The target was 4-hydroxy-tetrahydrodipicolinate reductase from Chlorobium phaeobacteroides.

Target sequence: MKYTLVGNGRMGQQVLGAIEASGEHTVHDILDVDAEISEQSFSGSDVIVDFTVRDAFLVNLPAMLASRVPVVVGTTGWDREMSIVRSMVEKSGSSLLYSANFSLGVNVFLRTVREAARMIAPFEDFDIAFSEQHHTAKADFPSGTALRAAEMILEANSRKKSIISQLSTDRKIEPDELQVAAIRLGSVFGQHAAAINSESDDIVVSHTARNRKGFAGGAVQAGKWLAQKHTEQPGFYTMDDFLDEVLG

Starting minibinder sequence: SELLREFIEELKQQLAADIAAGDDSPDNAADFGDDGDSDDYRGNGTLNDSLAFIIYRLEQILRRAEQ

Co-folded model of the target and the binder:
Amino acid sequence: MKYTLVGNGRMGQQVLGAIEASGEHTVHDILDVDAEISEQSFSGSDVIVDFTVRDAFLVNLPAMLASRVPVVVGTTGWDREMSIVRSMVEKSGSSLLYSANFSLGVNVFLRTVREAARMIAPFEDFDIAFSEQHHTAKADFPSGTALRAAEMILEANSRKKSIISQLSTDRKIEPDELQVAAIRLGSVFGQHAAAINSESDDIVVSHTARNRKGFAGGAVQAGKWLAQKHTEQPGFYTMDDFLDEVLG
Amino acid sequence: SELLREFIEELKQQLAADIAAGDDSPDNAADFGDDGDSDDYRGNGTLNDSLAFIIYRLEQILRRAEQ
Repeated sequence: MKYTLVGNGRMGQQVLGAIEASGEHTVHDILDVDAEISEQSFSGSDVIVDFTVRDAFLVNLPAMLASRVPVVVGTTGWDREMSIVRSMVEKSGSSLLYSANFSLGVNVFLRTVREAARMIAPFEDFDIAFSEQHHTAKADFPSGTALRAAEMILEANSRKKSIISQLSTDRKIEPDELQVAAIRLGSVFGQHAAAINSESDDIVVSHTARNRKGFAGGAVQAGKWLAQKHTEQPGFYTMDDFLDEVLG
Repeated sequence: SELLREFIEELKQQLAADIAAGDDSPDNAADFGDDGDSDDYRGNGTLNDSLAFIIYRLEQILRRAEQ
């Protein structure tokens, strides 16, 4: 597969490294922030991989869709425009796959947490909480992965109805509230855990990210899948669509 | 061309609706990529300011394409 990279930052370089290490894929072109992008910029590409910023992604999207080359997007910050982007993809006859996290390990972890939350839902003695830790330079909380895990828990376990990211000194937490705790600590790269507790049992499902390589590898694999899917059924896809097909 | 025009119109409608509803937030609240705090993100305005500028840039691209 011939990949064109849009964005040459930290994630762009990791994706470049993953493609070069693959032995079966090649980098066709690298387009950075000063490139003037048109639909012709992607001539000869099988897949586009976009790791840029909100503004660049939204400005470049029409050219990427007009090229009819399928695009894998790891750029975040455009949630408010999600329905417009989805509609444009569907009208274009091209394909887009979006994920806020392309790590296969994180996605396996999220699916494991969802299934654990589903299985304990009938048993009122079981409670669940979520936690994450990241380095002190991380400005946002809860992390994007923690928010996604919390959403999946709420979908899978109807006994949890809302997310609490801060405790109050004025009241106790309610049984239908899912706590998501955040710790900011030194240089911790990223840790996430779901803790399940009953009178008799503790169950912990955890994931520790040690580096960024898993994110890039997942994006390249999603791109290979999307290129095939695009020939059969153009459309808007997510990492879950890819994983549902390959994992069942 | 046609796809670009439609995208611009949809974004304008979104912006008008968000302004009318008083729905706005800091652009710098968004997380970058999977690690969530990279030098790669530097928004200083609001999401409505950002969208207005995106529309402006898209309109410039459309003008050049129609010349």

All structures and outcomes here were computed, and none was confirmed by experiment.

The first design placed D18N in the starting binder, our initial baseline, and the substitution seemed inconsequential for predicted binding. D18, in the binder's first helix, had formed a salt bridge with the target's R80, which the neutral asparagine only grazed. The pose shifted and binder D24 paired with R80 instead, which may have covered the loss. The baseline kept D18.

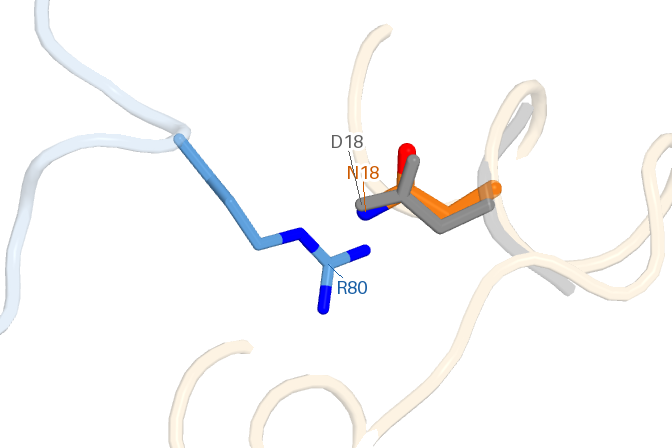
D18N beside target R80, with the old side chain in gray, the new one in orange and the target in blue. Each close-up shows one of several predicted models, with close polar atoms joined by dashes; the text goes by what most predictions agree on, which may be fewer bonds.

When D40F was introduced, the computed verdict was essentially no change. In the binder's long loop, D40 had only brushed target R10, whereas phenylalanine lay against target A139 and D140. The binder moved and lost salt bridges to target K138 and R212, perhaps cancelling any gain. The substitution was dropped.

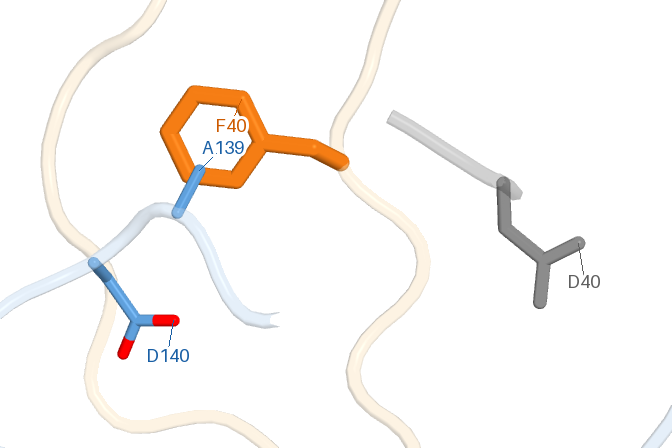
D40F with target A139 and D140, the old binder overlaid on the new pose.

With F7Y, the binder's predicted hold tightened slightly. F7, in the first helix, had nestled among the target's hydrophobic L58, L61, P62, I84 and M88. Tyrosine occupied the same patch and added a hydrogen bond to the backbone of target L58. Its hydroxyl probably supplied a polar anchor while preserving the fit of the ring. This design became the baseline.

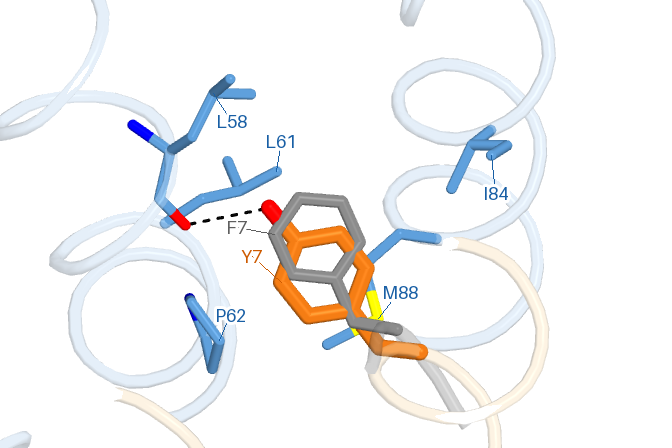
F7Y among target L58, L61, P62, I84 and M88.

Relative to that baseline, G36Q made a roughly equivalent binder in the prediction. The loop glycine had scarcely reached target H135 and K138, while glutamine rested against target H135 and F189. Other contacts came and went, and the added side chain brought no net benefit, so G36 stayed.

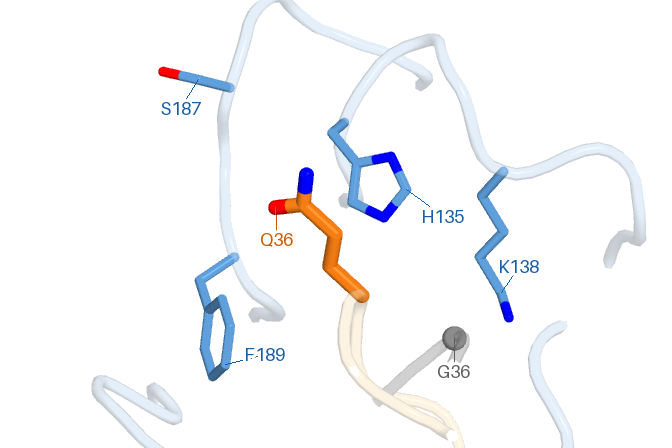
G36Q near target H135, K138, S187 and F189.

On introducing D27Y, we saw slightly tighter predicted binding. The binder's loop had held D27 close to target D55, putting like charges together. Tyrosine removed that pairing and leaned against target R54. Both relief from repulsion and the new aromatic contact could have helped, and this design could not separate them. D27Y was carried forward.

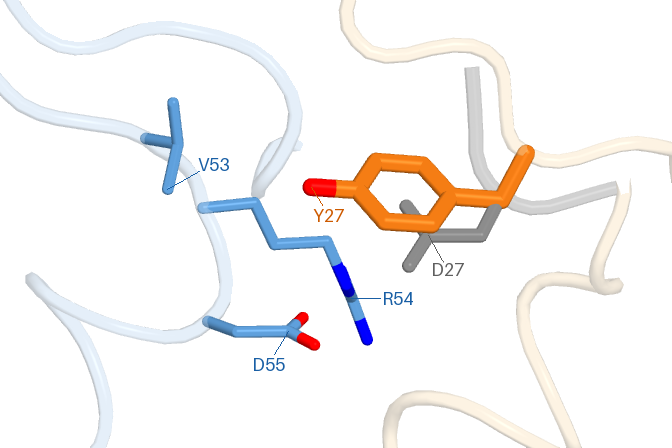
D27Y beside target V53, R54 and D55.

Placed in the updated baseline, E6D seemed to matter little for modelled binding. E6, in the first helix, had lain along target K91 and formed a salt bridge with it. Aspartate, one carbon shorter, hardly reached the lysine. Either the bridge contributed little or new loop contacts with target T76 and M11 compensated. E6 was retained.

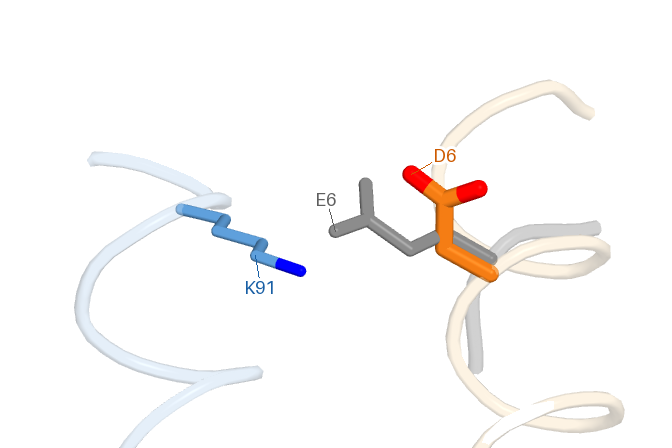
E6D next to target K91.

For D35E, the predicted verdict was no real change. The loop aspartate had made only glancing contacts, whereas the longer glutamate hydrogen-bonded to target H135 and, through its backbone, to target R212. However, the pose shifted and binder D34 lost its hydrogen bonds to target T145. This looked like an even trade, and it was not adopted.

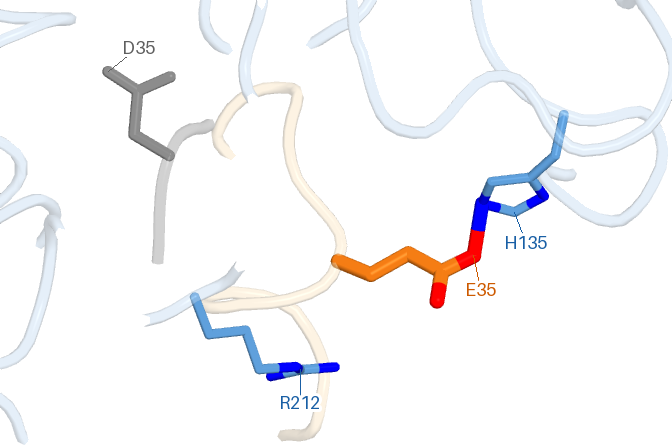
D35E with target H135 and R212, the old binder overlaid on the new pose.

With L47Q, the modelled hold loosened. L47, in the binder's second helix, had rested against target R54 and R80. Glutamine still touched R80 and hydrogen-bonded to R54, but the pose moved. Arginine has a hydrocarbon stalk beneath its charged tip, and leucine probably suited those stalks better than a polar amide did. The baseline kept L47.

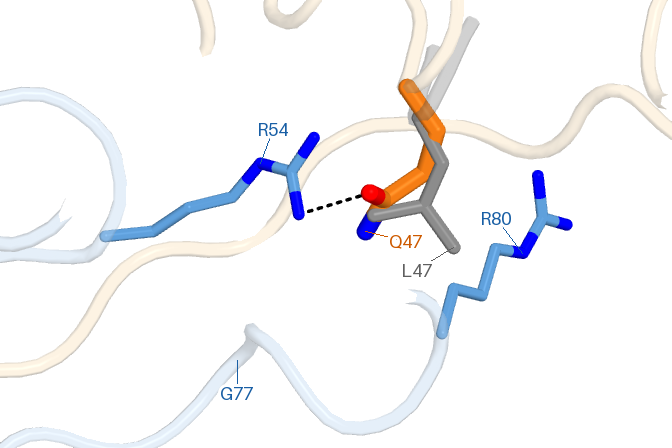
L47Q among target R54, G77 and R80.

Compared with the baseline, L11D was predicted to make a far poorer binder. L11, in the first helix, had made hydrophobic contact with target I84. With aspartate there, the binder could not be placed reliably, so no new contacts could be read. A plausible cause was the cost of forcing a charge against a nonpolar surface, possibly compounded by aspartate's poor fit in helices. The substitution was discarded.

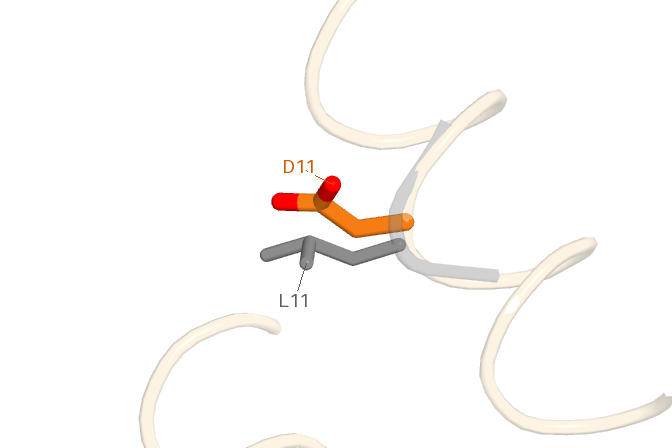
L11D with the old binder overlaid on the new pose and no target residue near enough to draw.

When we introduced I54V, predicted binding became slightly tighter. In the second helix, valine touched the same target residues as isoleucine had: D55, L58 and V59. The pose shifted, bringing binder S50 against target R54 and separating binder D34 from target T145. The smaller side chain may have let the helix settle differently, though its own contacts did not explain the gain. I54V joined the baseline.

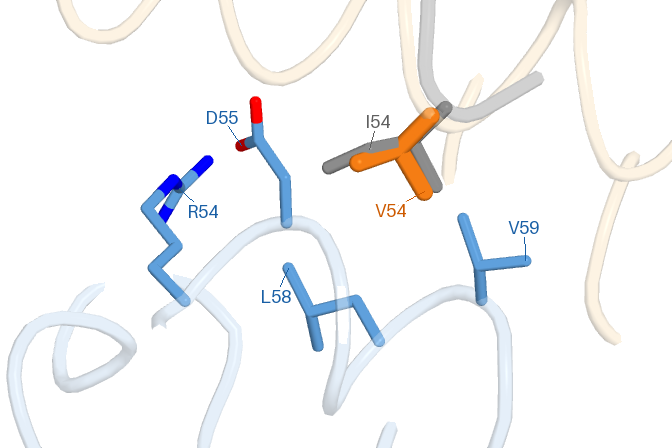
I54V against target R54, D55, L58 and V59.

The loop pair D23Y+F32T appeared neutral for computed binding. Binder position 23 exchanged a backbone hydrogen bond to target R80 for a tyrosine resting on that arginine. Position 32 left target T76 and G77 and hydrogen-bonded to target H135 and A137. In the shifted pose, the first helix lost contacts with target I84 and K91. Neither substitution could be judged alone, and neither was kept.

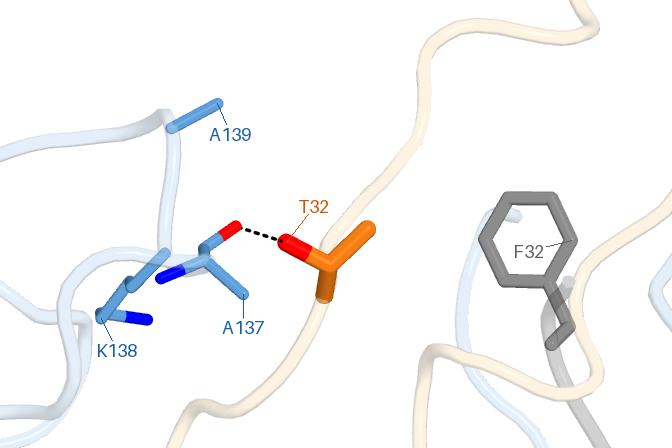
F32T near target A137, K138 and A139, the old binder overlaid on the new pose.

Once D39S+D40Q was introduced, the predicted verdict was a slight improvement. Binder D39 had formed a salt bridge with target K138, while D40 had skimmed target K138 and D140. In the new pose, both replacements hydrogen-bonded to the target's D34, and the binder's own D34 settled against target G9, R10 and M11. Shedding negative charge plausibly let the loop approach an acidic residue. The credit belonged to the pair, and both entered the baseline.

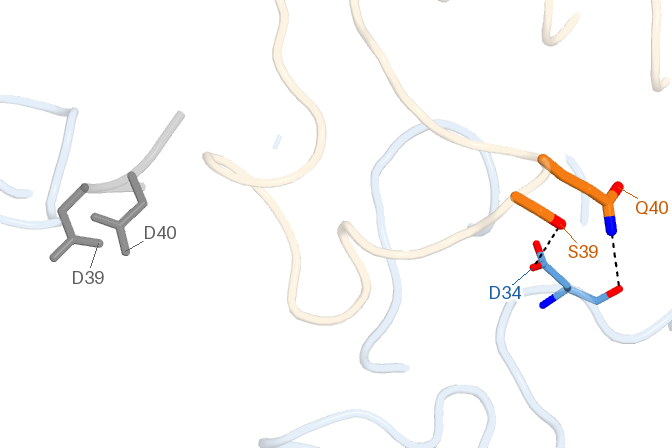
D39S+D40Q with target D34, the old binder overlaid on the new pose.

In that baseline, E10W+S38K seemed to make little difference to predicted binding. In the first helix, E10 had touched target I84 and formed a salt bridge with K91, while tryptophan spread across target I84, S87, M88 and K91. In the loop, S38 had contacted target V33 and D34, while lysine paired with target D140 near the like-charged K138. The pose shifted, binder D34 lost contacts with target G9 and R10, and the pair was set aside.

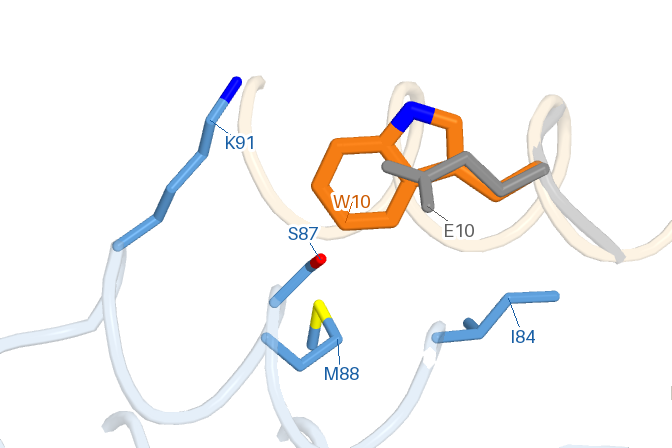
E10W beside target I84, S87, M88 and K91.

With D35A, the computed hold was about the same. Binder D35 had by now been touching target V33 and hydrogen-bonding to the backbone of target G9, whereas alanine merely grazed target V53. Binder Y41 picked up the V33 contact, suggesting that the loop could redistribute its interactions. D35 remained.

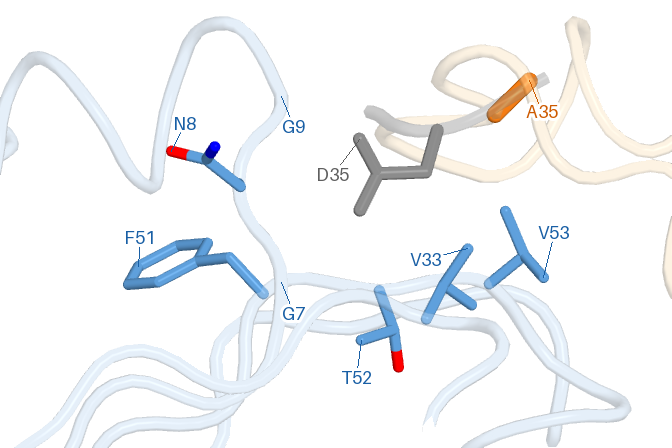
D35A near target G9, V33, V53 and their neighbours.

Relative to the baseline, Y7F+Y41F gave a binder predicted to be about as good. Binder F7 stayed in its hydrophobic patch but lost the hydrogen bond to target L58. In the loop, F41 kept target D55 and A56 while trading V53 for V33 and V59. Given the earlier F7Y result, either Y41F offset a small loss or the hydroxyl at position 7 mattered less here. Both tyrosines stayed.

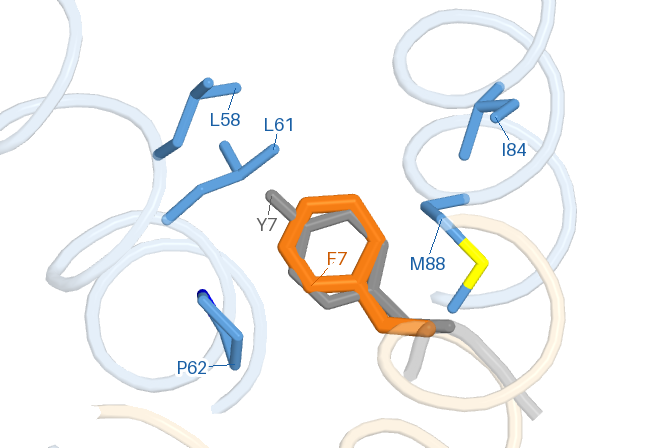
Y7F among target L58, L61, P62, I84 and M88.

On introducing D37A, we saw predicted binding hold steady. Binder D37 had no consistent partner on the target, and alanine only brushed target V33 and D34. Nearby loop contacts reshuffled, but this side chain apparently had little to lose. The baseline was unchanged.

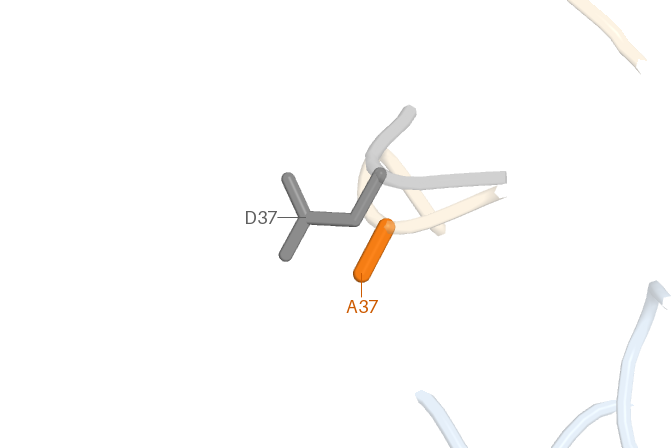
D37A, with no target residue close enough to be shown.

Placed in the baseline alone, S38K seemed slightly unfavorable to predicted binding. Serine had sat against target V33 and hydrogen-bonded to target D34. Lysine hardly touched that aspartate despite its opposite charge, and binder D35 and S39 lost contacts too. A small polar residue probably fitted this stretch of loop better. The comparison hinted that E10W had offset a small penalty in the earlier pair, although that design took a different pose. S38 was kept.

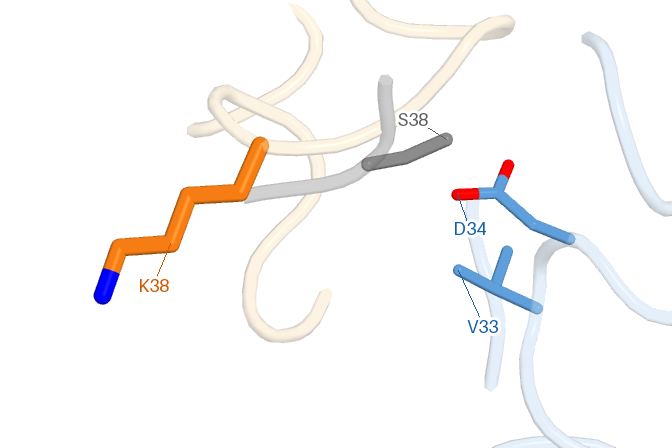
S38K beside target V33 and D34.

The best design overall carried F7Y+D27Y+D39S+D40Q+I54V. Each accepted step was slight, but together they ranked far above the start in predicted binding, with a confidently modelled interface.

Final sequence: SELLREYIEELKQQLAADIAAGDDSPYNAADFGDDGDSSQYRGNGTLNDSLAFVIYRLEQILRRAEQ

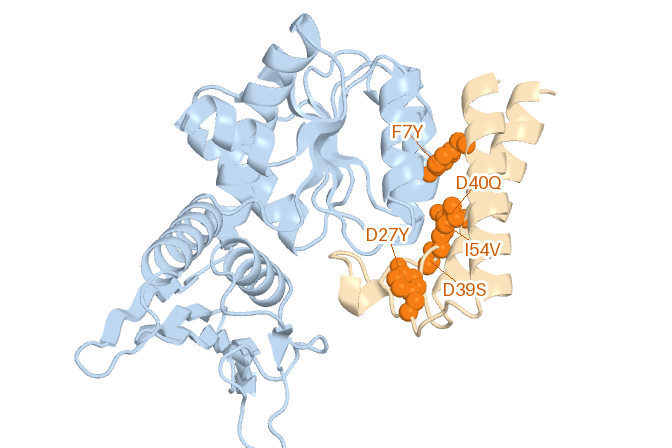
The whole final complex, with the target in pale blue, the binder in pale orange and the side chains that differ from the start as orange spheres.

Against this target, the predictions favored a hydrophobic footing on the binder's helices. That meant an aromatic ring at position 7, with a slight edge for tyrosine bonding to the backbone of target L58, and leucine at 11 against target I84. It also meant leucine at 47 against target R54 and R80, and a compact valine at 54 against target D55, L58 and V59.

In the loop, they favored uncharged side chains near the target's acidic residues: tyrosine at 27 by target R54 and D55, and serine, serine and glutamine at 38 to 40 for hydrogen bonds to target D34. Binder positions 6, 18 and 35 to 37 tolerated the substitutions tried, and new loop contacts often just replaced old ones. The changes to avoid, by prediction, were aspartate at 11 above all, then glutamine at 47 and, more mildly, lysine alone at 38.